Interviewer: What chemical problem does this site on the Leptospira STAS domain-containing protein pose?

Designer: Its hydrophobic and aromatic side chains lie among charged ones, so a binder has to cover greasy surface while accommodating polar neighbors. All structures and binding effects here are computed, with no experimental measurements behind them.

Interviewer: The target sequence is: MNPIQRYERFEIKRNRQSTEVTPLISSFDEVTLDELKSVLALLFYQSNLHVKINLHEIKVLPLPAAMKLISFAFDLRLKNRTLVISGASVSLKKLIQFYRMDKVILVLS

The starting 71-residue minibinder is: SPENDENLSDEEFGRRLKEALNKITEAQFKEIAGEIGEGVLASMKAMGIDTPENLEILRLLVQDLMDKVAQ

The first candidate mutates the binder with Arg16Lys+Leu65Phe. What happens?

Designer: Binder Arg16 lies against target Leu106, and Leu65, in helix 3, against target Ile70 and Phe74. Predicted binding is much weaker. The lysine only grazes the target, while the phenylalanine adds contact with target Ser71, which loses hydrogen bonds from binder Asp64 and Lys68. The ring may crowd that spot, though neither mutation is isolated.

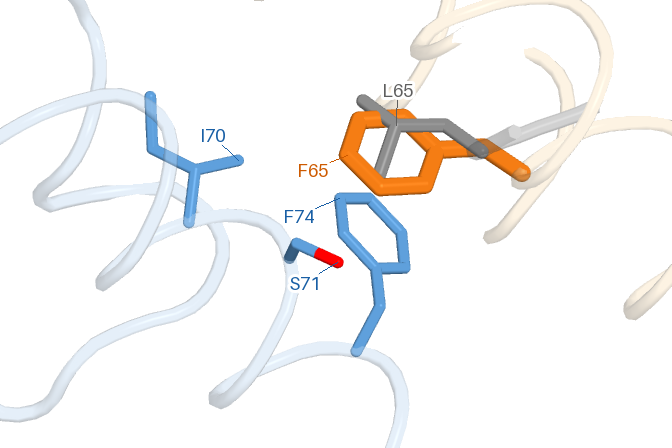
Leu65Phe beside target Ile70, Ser71 and Phe74, with the old side chain gray, the new one orange and target residues blue. Dashes in these pictures mark polar contacts in a single prediction; some don't hold up in repeat predictions, and the text doesn't count them.

Interviewer: What about Phe13Trp+Leu65Phe?

Designer: Phe13, in helix 1, touches target Gln17, Ser18 and Val84, and Leu65 sits as before. This pair is also expected to reduce affinity sharply. No reliable bound arrangement emerges. Both candidates share Leu65Phe, which makes it suspect without clearing the tryptophan.

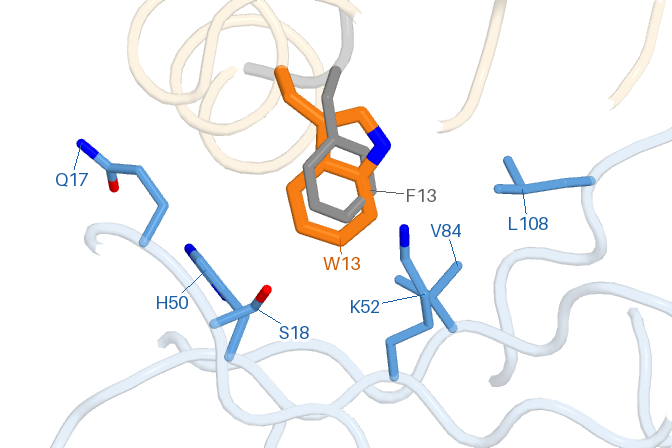
Phe13Trp near target Gln17, Ser18 and Val84.

Interviewer: And Phe29Leu?

Designer: Phe29, in helix 2, meets target Phe74, Arg77 and Leu78. The mutation is predicted to improve binding, giving a new running best. Leucine keeps the Phe74 and Arg77 contacts, and binder Val40 gains one with target Tyr99. A smaller hydrophobic group may let the helix settle more comfortably.

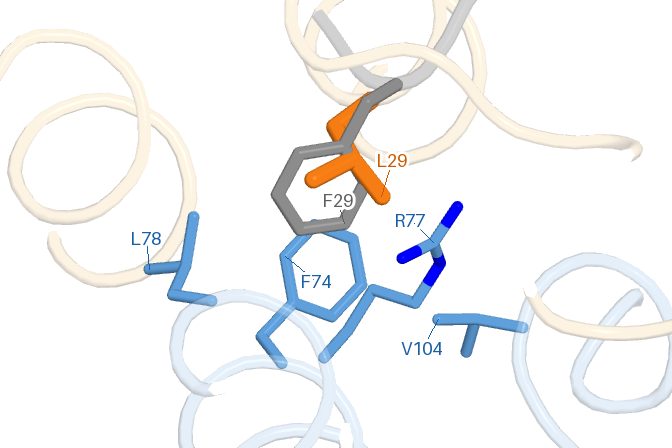
Phe29Leu with target Phe74, Arg77 and Leu78.

Interviewer: With Leu29 carried forward, what does Ile36Asp do?

Designer: Ile36, also in helix 2, rests against target Ile70, Phe74 and Arg100. The modelled interaction gets far weaker, and the binder cannot be placed with confidence. Burying a carboxylate against hydrophobic residues probably costs too much.

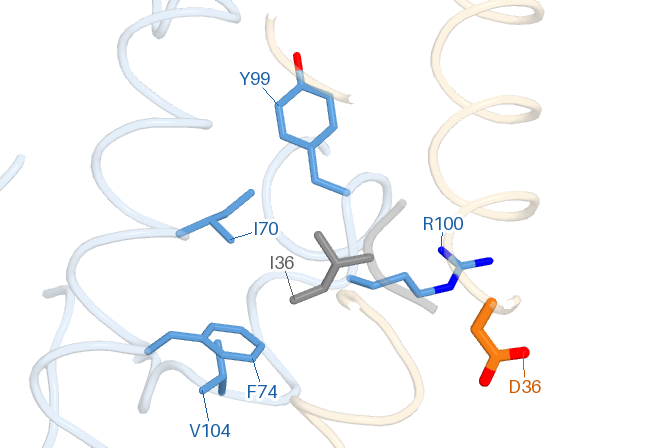
Ile36Asp laid onto the earlier pose, near target Ile70, Phe74 and Arg100.

Interviewer: How does Leu17Glu fare?

Designer: Leu17, in helix 1, contacts target Gln17, His50 and Thr82. Predicted binding is about the same, so leucine stays. Glutamate lies against target Leu106 and Leu108 instead, while binder Glu12 gains hydrogen bonds to the target backbone, perhaps offsetting the losses.

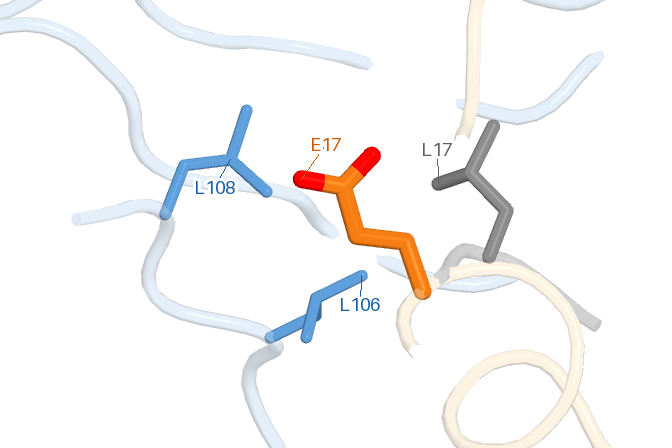
Leu17Glu near target Leu106 and Leu108, with the old binder laid onto the new pose.

Interviewer: And Phe13Ile?

Designer: In the running best, Phe13 touches target Gln17 and Val84. The mutation is predicted to impair binding. Isoleucine meets target Leu108 instead, and binder Asp10 and Leu21 lose backbone hydrogen bonds to the target. The phenyl ring may help seat helix 1.

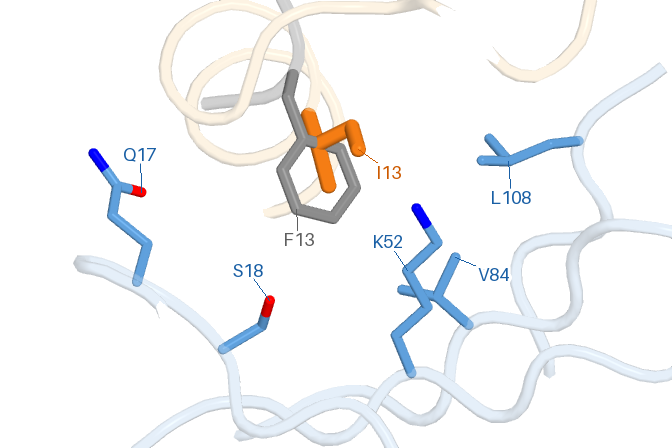
Phe13Ile among target Gln17, Val84 and Leu108.

Interviewer: What comes of Leu29Tyr+Glu35Phe?

Designer: Leu29 touches target Phe74 and Arg77, and Glu35, along the same helix, forms a salt bridge with target Lys103. Predicted binding is weaker. Tyrosine adds a hydrogen bond to Arg77, and phenylalanine contacts target Arg100 and Lys103, but the salt bridge is gone. Either that loss or renewed bulk at position 29 could be responsible.

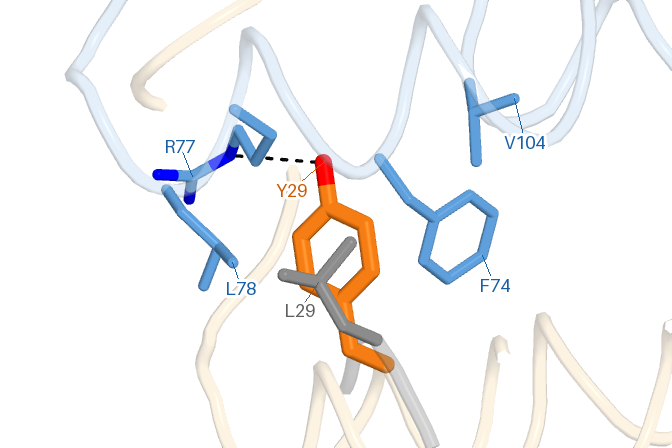
Leu29Tyr beside target Phe74, Arg77 and Leu78.

Interviewer: What about Ile36Glu?

Designer: Ile36 still sits against target Ile70, Phe74 and Arg100. Glutamate is expected to reduce affinity greatly, and no dependable pose results. Its extra length over aspartate brings no rescue, suggesting that this patch needs a nonpolar partner.

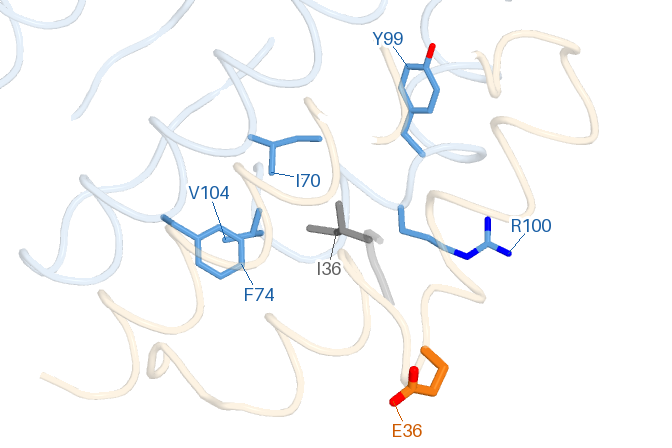
Ile36Glu laid onto the earlier pose, near target Ile70, Phe74 and Arg100.

Interviewer: And Gly39Arg?

Designer: Gly39, in helix 2, scarcely reaches target Phe98, Tyr99 and Arg100. The modelled interaction gets stronger, and this becomes the running best. Arginine lies along those residues and hydrogen-bonds to the Phe98 backbone, while binder Glu35 gains a salt bridge with Arg100. Filling the space apparently outweighs bringing two positive charges close.

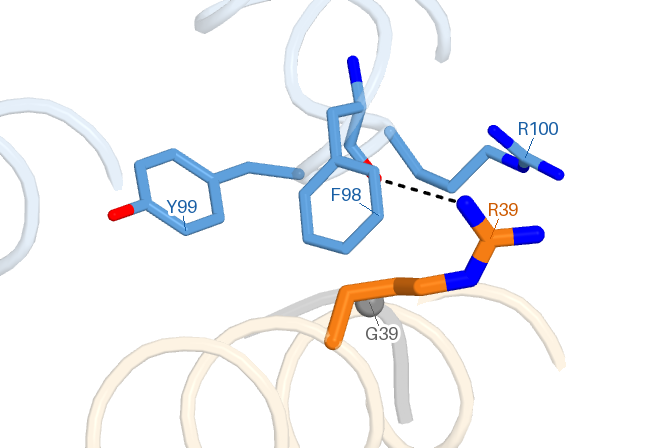
Gly39Arg with target Phe98, Tyr99 and Arg100.

Interviewer: With Arg39 in place, what does Ser1Arg do?

Designer: Ser1, at the binder's amino terminus, only brushes target Ser109. Predicted binding is essentially unchanged. The arginine finds no lasting contact and is not kept.

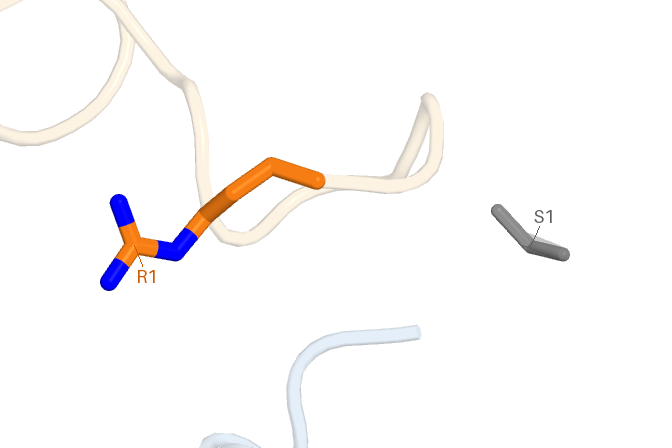
Ser1Arg, with the old binder laid onto the new pose and no target residue close enough to draw.

Interviewer: And Ser1Pro?

Designer: It replaces the same glancing contact, and expected affinity again holds level. Proline has no steady partner either, so this end probably contributes little. Serine stays.

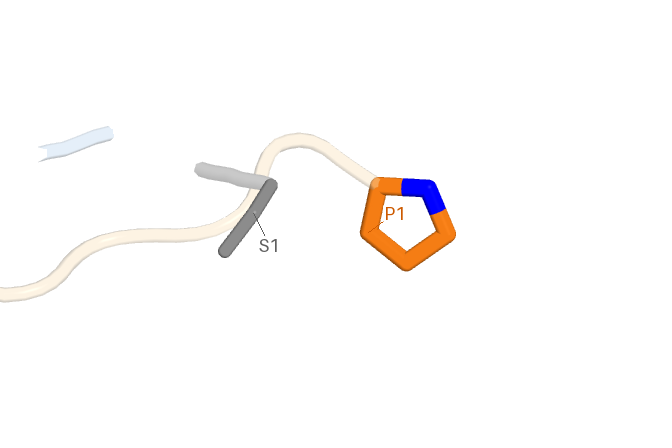
Ser1Pro, with the old binder overlaid on the new pose and no target residue in range.

Interviewer: How about Leu21Phe+Ile49Lys?

Designer: Leu21, in helix 1, contacts target Asn80, while Ile49, in a loop, grazes target Leu63. The modelled interaction is about as strong as before, and neither is kept. Phenylalanine touches target Arg77 and Asn80, and lysine makes no stable contact. Both may be tolerated, or their effects may cancel.

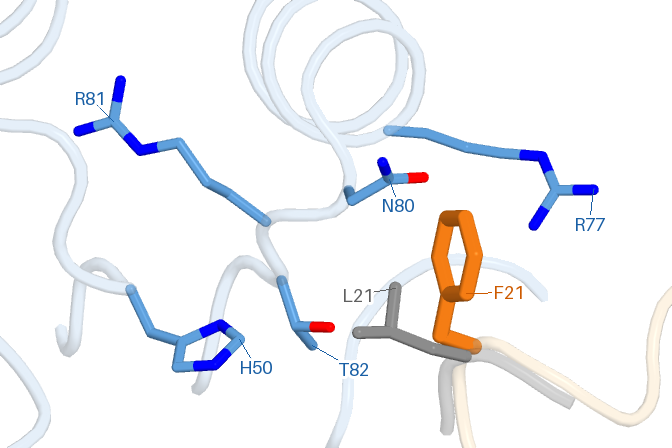
Leu21Phe near target Arg77, Asn80 and Arg81.

Interviewer: What happens with Ile24Tyr+Ala33Val?

Designer: Ile24, in the loop after helix 1, skims target Arg77 and Lys103, and Ala33, in helix 2, touches target Phe74. The pair is expected to enhance affinity, and both join the running best. Tyrosine rests against Lys103, and valine keeps the Phe74 contact. Both may fill space better, but their contributions cannot be separated.

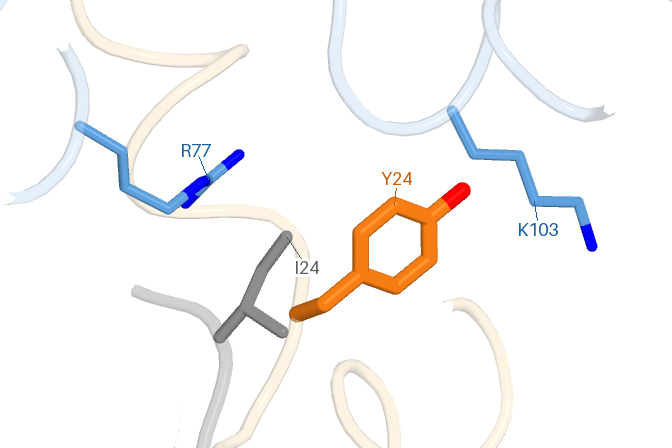
Ile24Tyr beside target Arg77 and Lys103.

Interviewer: And Arg39Ile+Lys68Trp?

Designer: Arg39 engages target Phe98 and Tyr99. Lys68, in helix 3, lies across target Phe74 and Leu78 and forms a salt bridge with target Asp75. Predicted binding is far weaker. The replacements keep nonpolar contacts, but the Phe98 hydrogen bond and the salt bridge disappear, and the pose shifts. Those polar links may hold the binder in register, though either mutation could dominate.

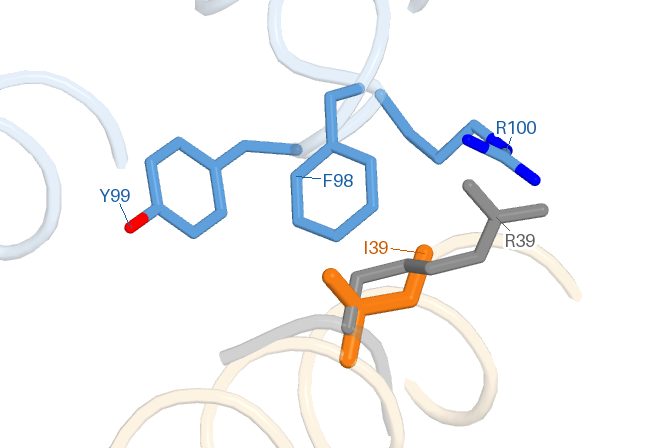
Arg39Ile with target Phe98, Tyr99 and Arg100.

Interviewer: What does Asp5Asn do?

Designer: Asp5, in the opening loop, touches target Leu108. Predicted binding hardly moves, so aspartate stays. Asparagine has no persistent contact, suggesting the original one matters little.

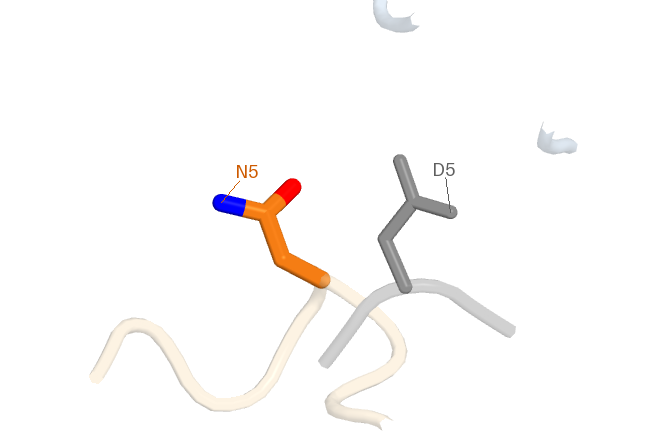
Asp5Asn, with the old binder laid onto the new pose and no target residue near enough to show.

Interviewer: And Asp5Gln+Leu29Asp?

Designer: Asp5 meets target Leu108, and Leu29 now leans on target Arg77. The pair is predicted to impair binding severely. Glutamine has no steady partner. Aspartate forms a salt bridge with Arg77, but binder Ala20 and Leu21 lose their backbone hydrogen bonds to that residue. Since position 5 tolerates asparagine, the charge at 29 is the likelier cause.

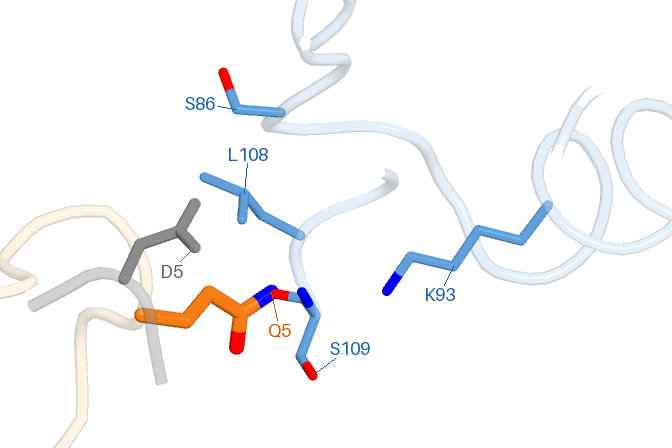
Asp5Gln with target Ser86, Lys93, Leu108 and Ser109.

Interviewer: What about Asp5Leu?

Designer: The contact with target Leu108 is again at stake. Expected affinity is about the same, and the running best stands. Leucine makes no lasting contact, while binder Glu6 picks up target Ser109, consistent with an adaptable loop.

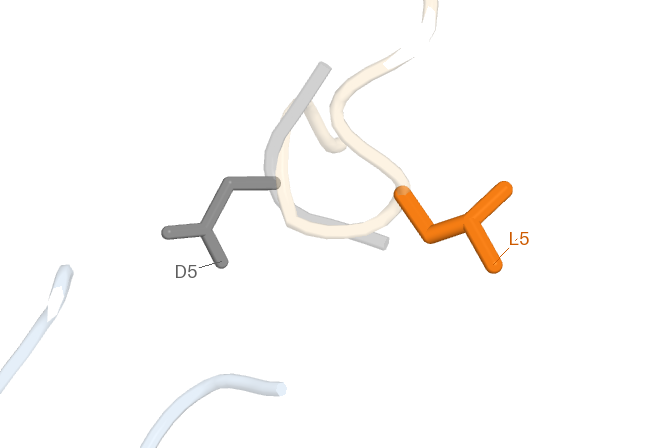
Asp5Leu, with the old binder overlaid on the new pose and no target residue in range.

Interviewer: How does Ala20Leu fare?

Designer: Ala20, in helix 1, hydrogen-bonds through its backbone to target Arg77. The modelled interaction is similar in strength, so alanine stays. Leucine keeps that bond and reaches target Val104, Ile105 and Leu106, while binder Leu17 loses a hydrogen bond to target Thr82. The contacts do not clearly explain why the extra packing brings nothing.

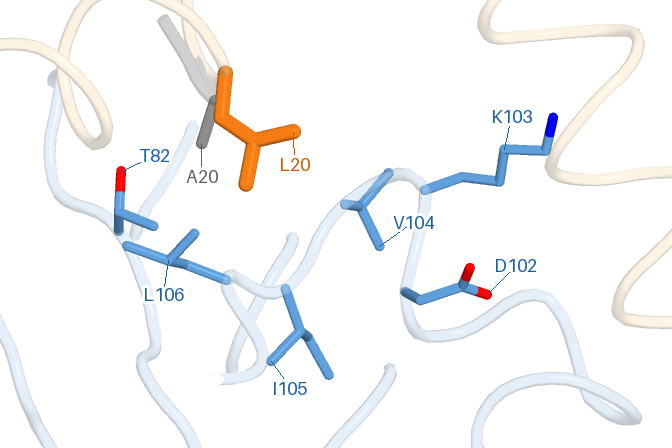
Ala20Leu near target Thr82, Val104, Ile105 and Leu106.

Interviewer: And Arg39Asp?

Designer: Arg39 covers target Phe98 and Tyr99, close to the like charge of target Arg100. Reversing its charge is expected to reduce affinity. Aspartate forms a salt bridge with Arg100 but gives up the aromatic contacts and the Phe98 hydrogen bond. Reach and hydrogen bonding seem to matter more here than charge pairing.

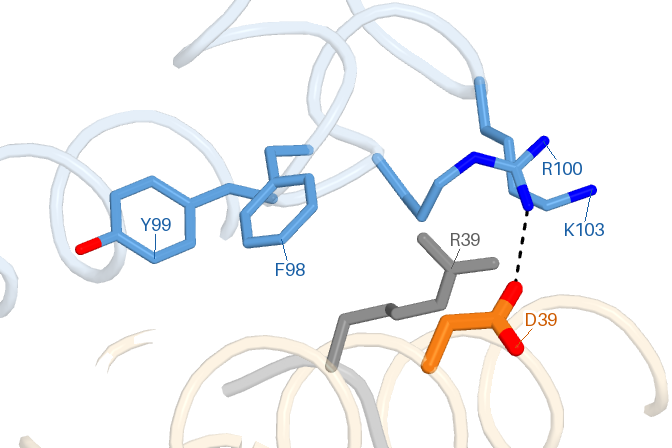
Arg39Asp beside target Phe98, Tyr99 and Arg100.

Interviewer: Which candidate ranks best overall?

Designer: The one carrying Ile24Tyr+Phe29Leu+Ala33Val+Gly39Arg, whose predicted binding is much stronger than the starting design's. Its sequence is: SPENDENLSDEEFGRRLKEALNKYTEAQLKEIVGEIGERVLASMKAMGIDTPENLEILRLLVQDLMDKVAQ

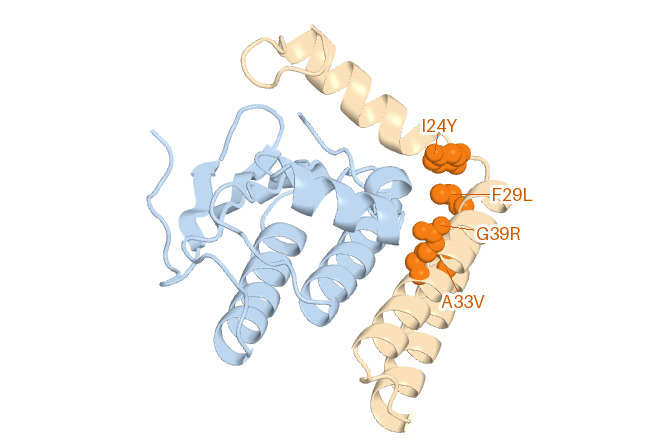
The whole final complex, with the target pale blue, the binder pale orange and side chains that differ from the start as orange spheres.

Interviewer: What does this target want from a binder?

Designer: The predictions favor aliphatic side chains along helix 2, facing target Ile70, Phe74 and Arg77: isoleucine at 36, leucine at 29, and valine at 33, the last supported only together with tyrosine at 24. They favor arginine at 39, reaching target Phe98 and Tyr99, and phenylalanine at 13 against target Gln17 and Val84. Binder Glu35, Leu65 and Lys68 look worth keeping, though that evidence comes from paired mutations.

They disfavor acidic residues at 36, aspartate at 39 and probably at 29, and possibly aromatic bulk at 29, 65 and 68. The single mutations at binder positions 1, 5, 17 and 20 make little predicted difference. Above all, the predictions favor side chains that fit the surface over ones that merely offer a salt bridge to a nearby target arginine.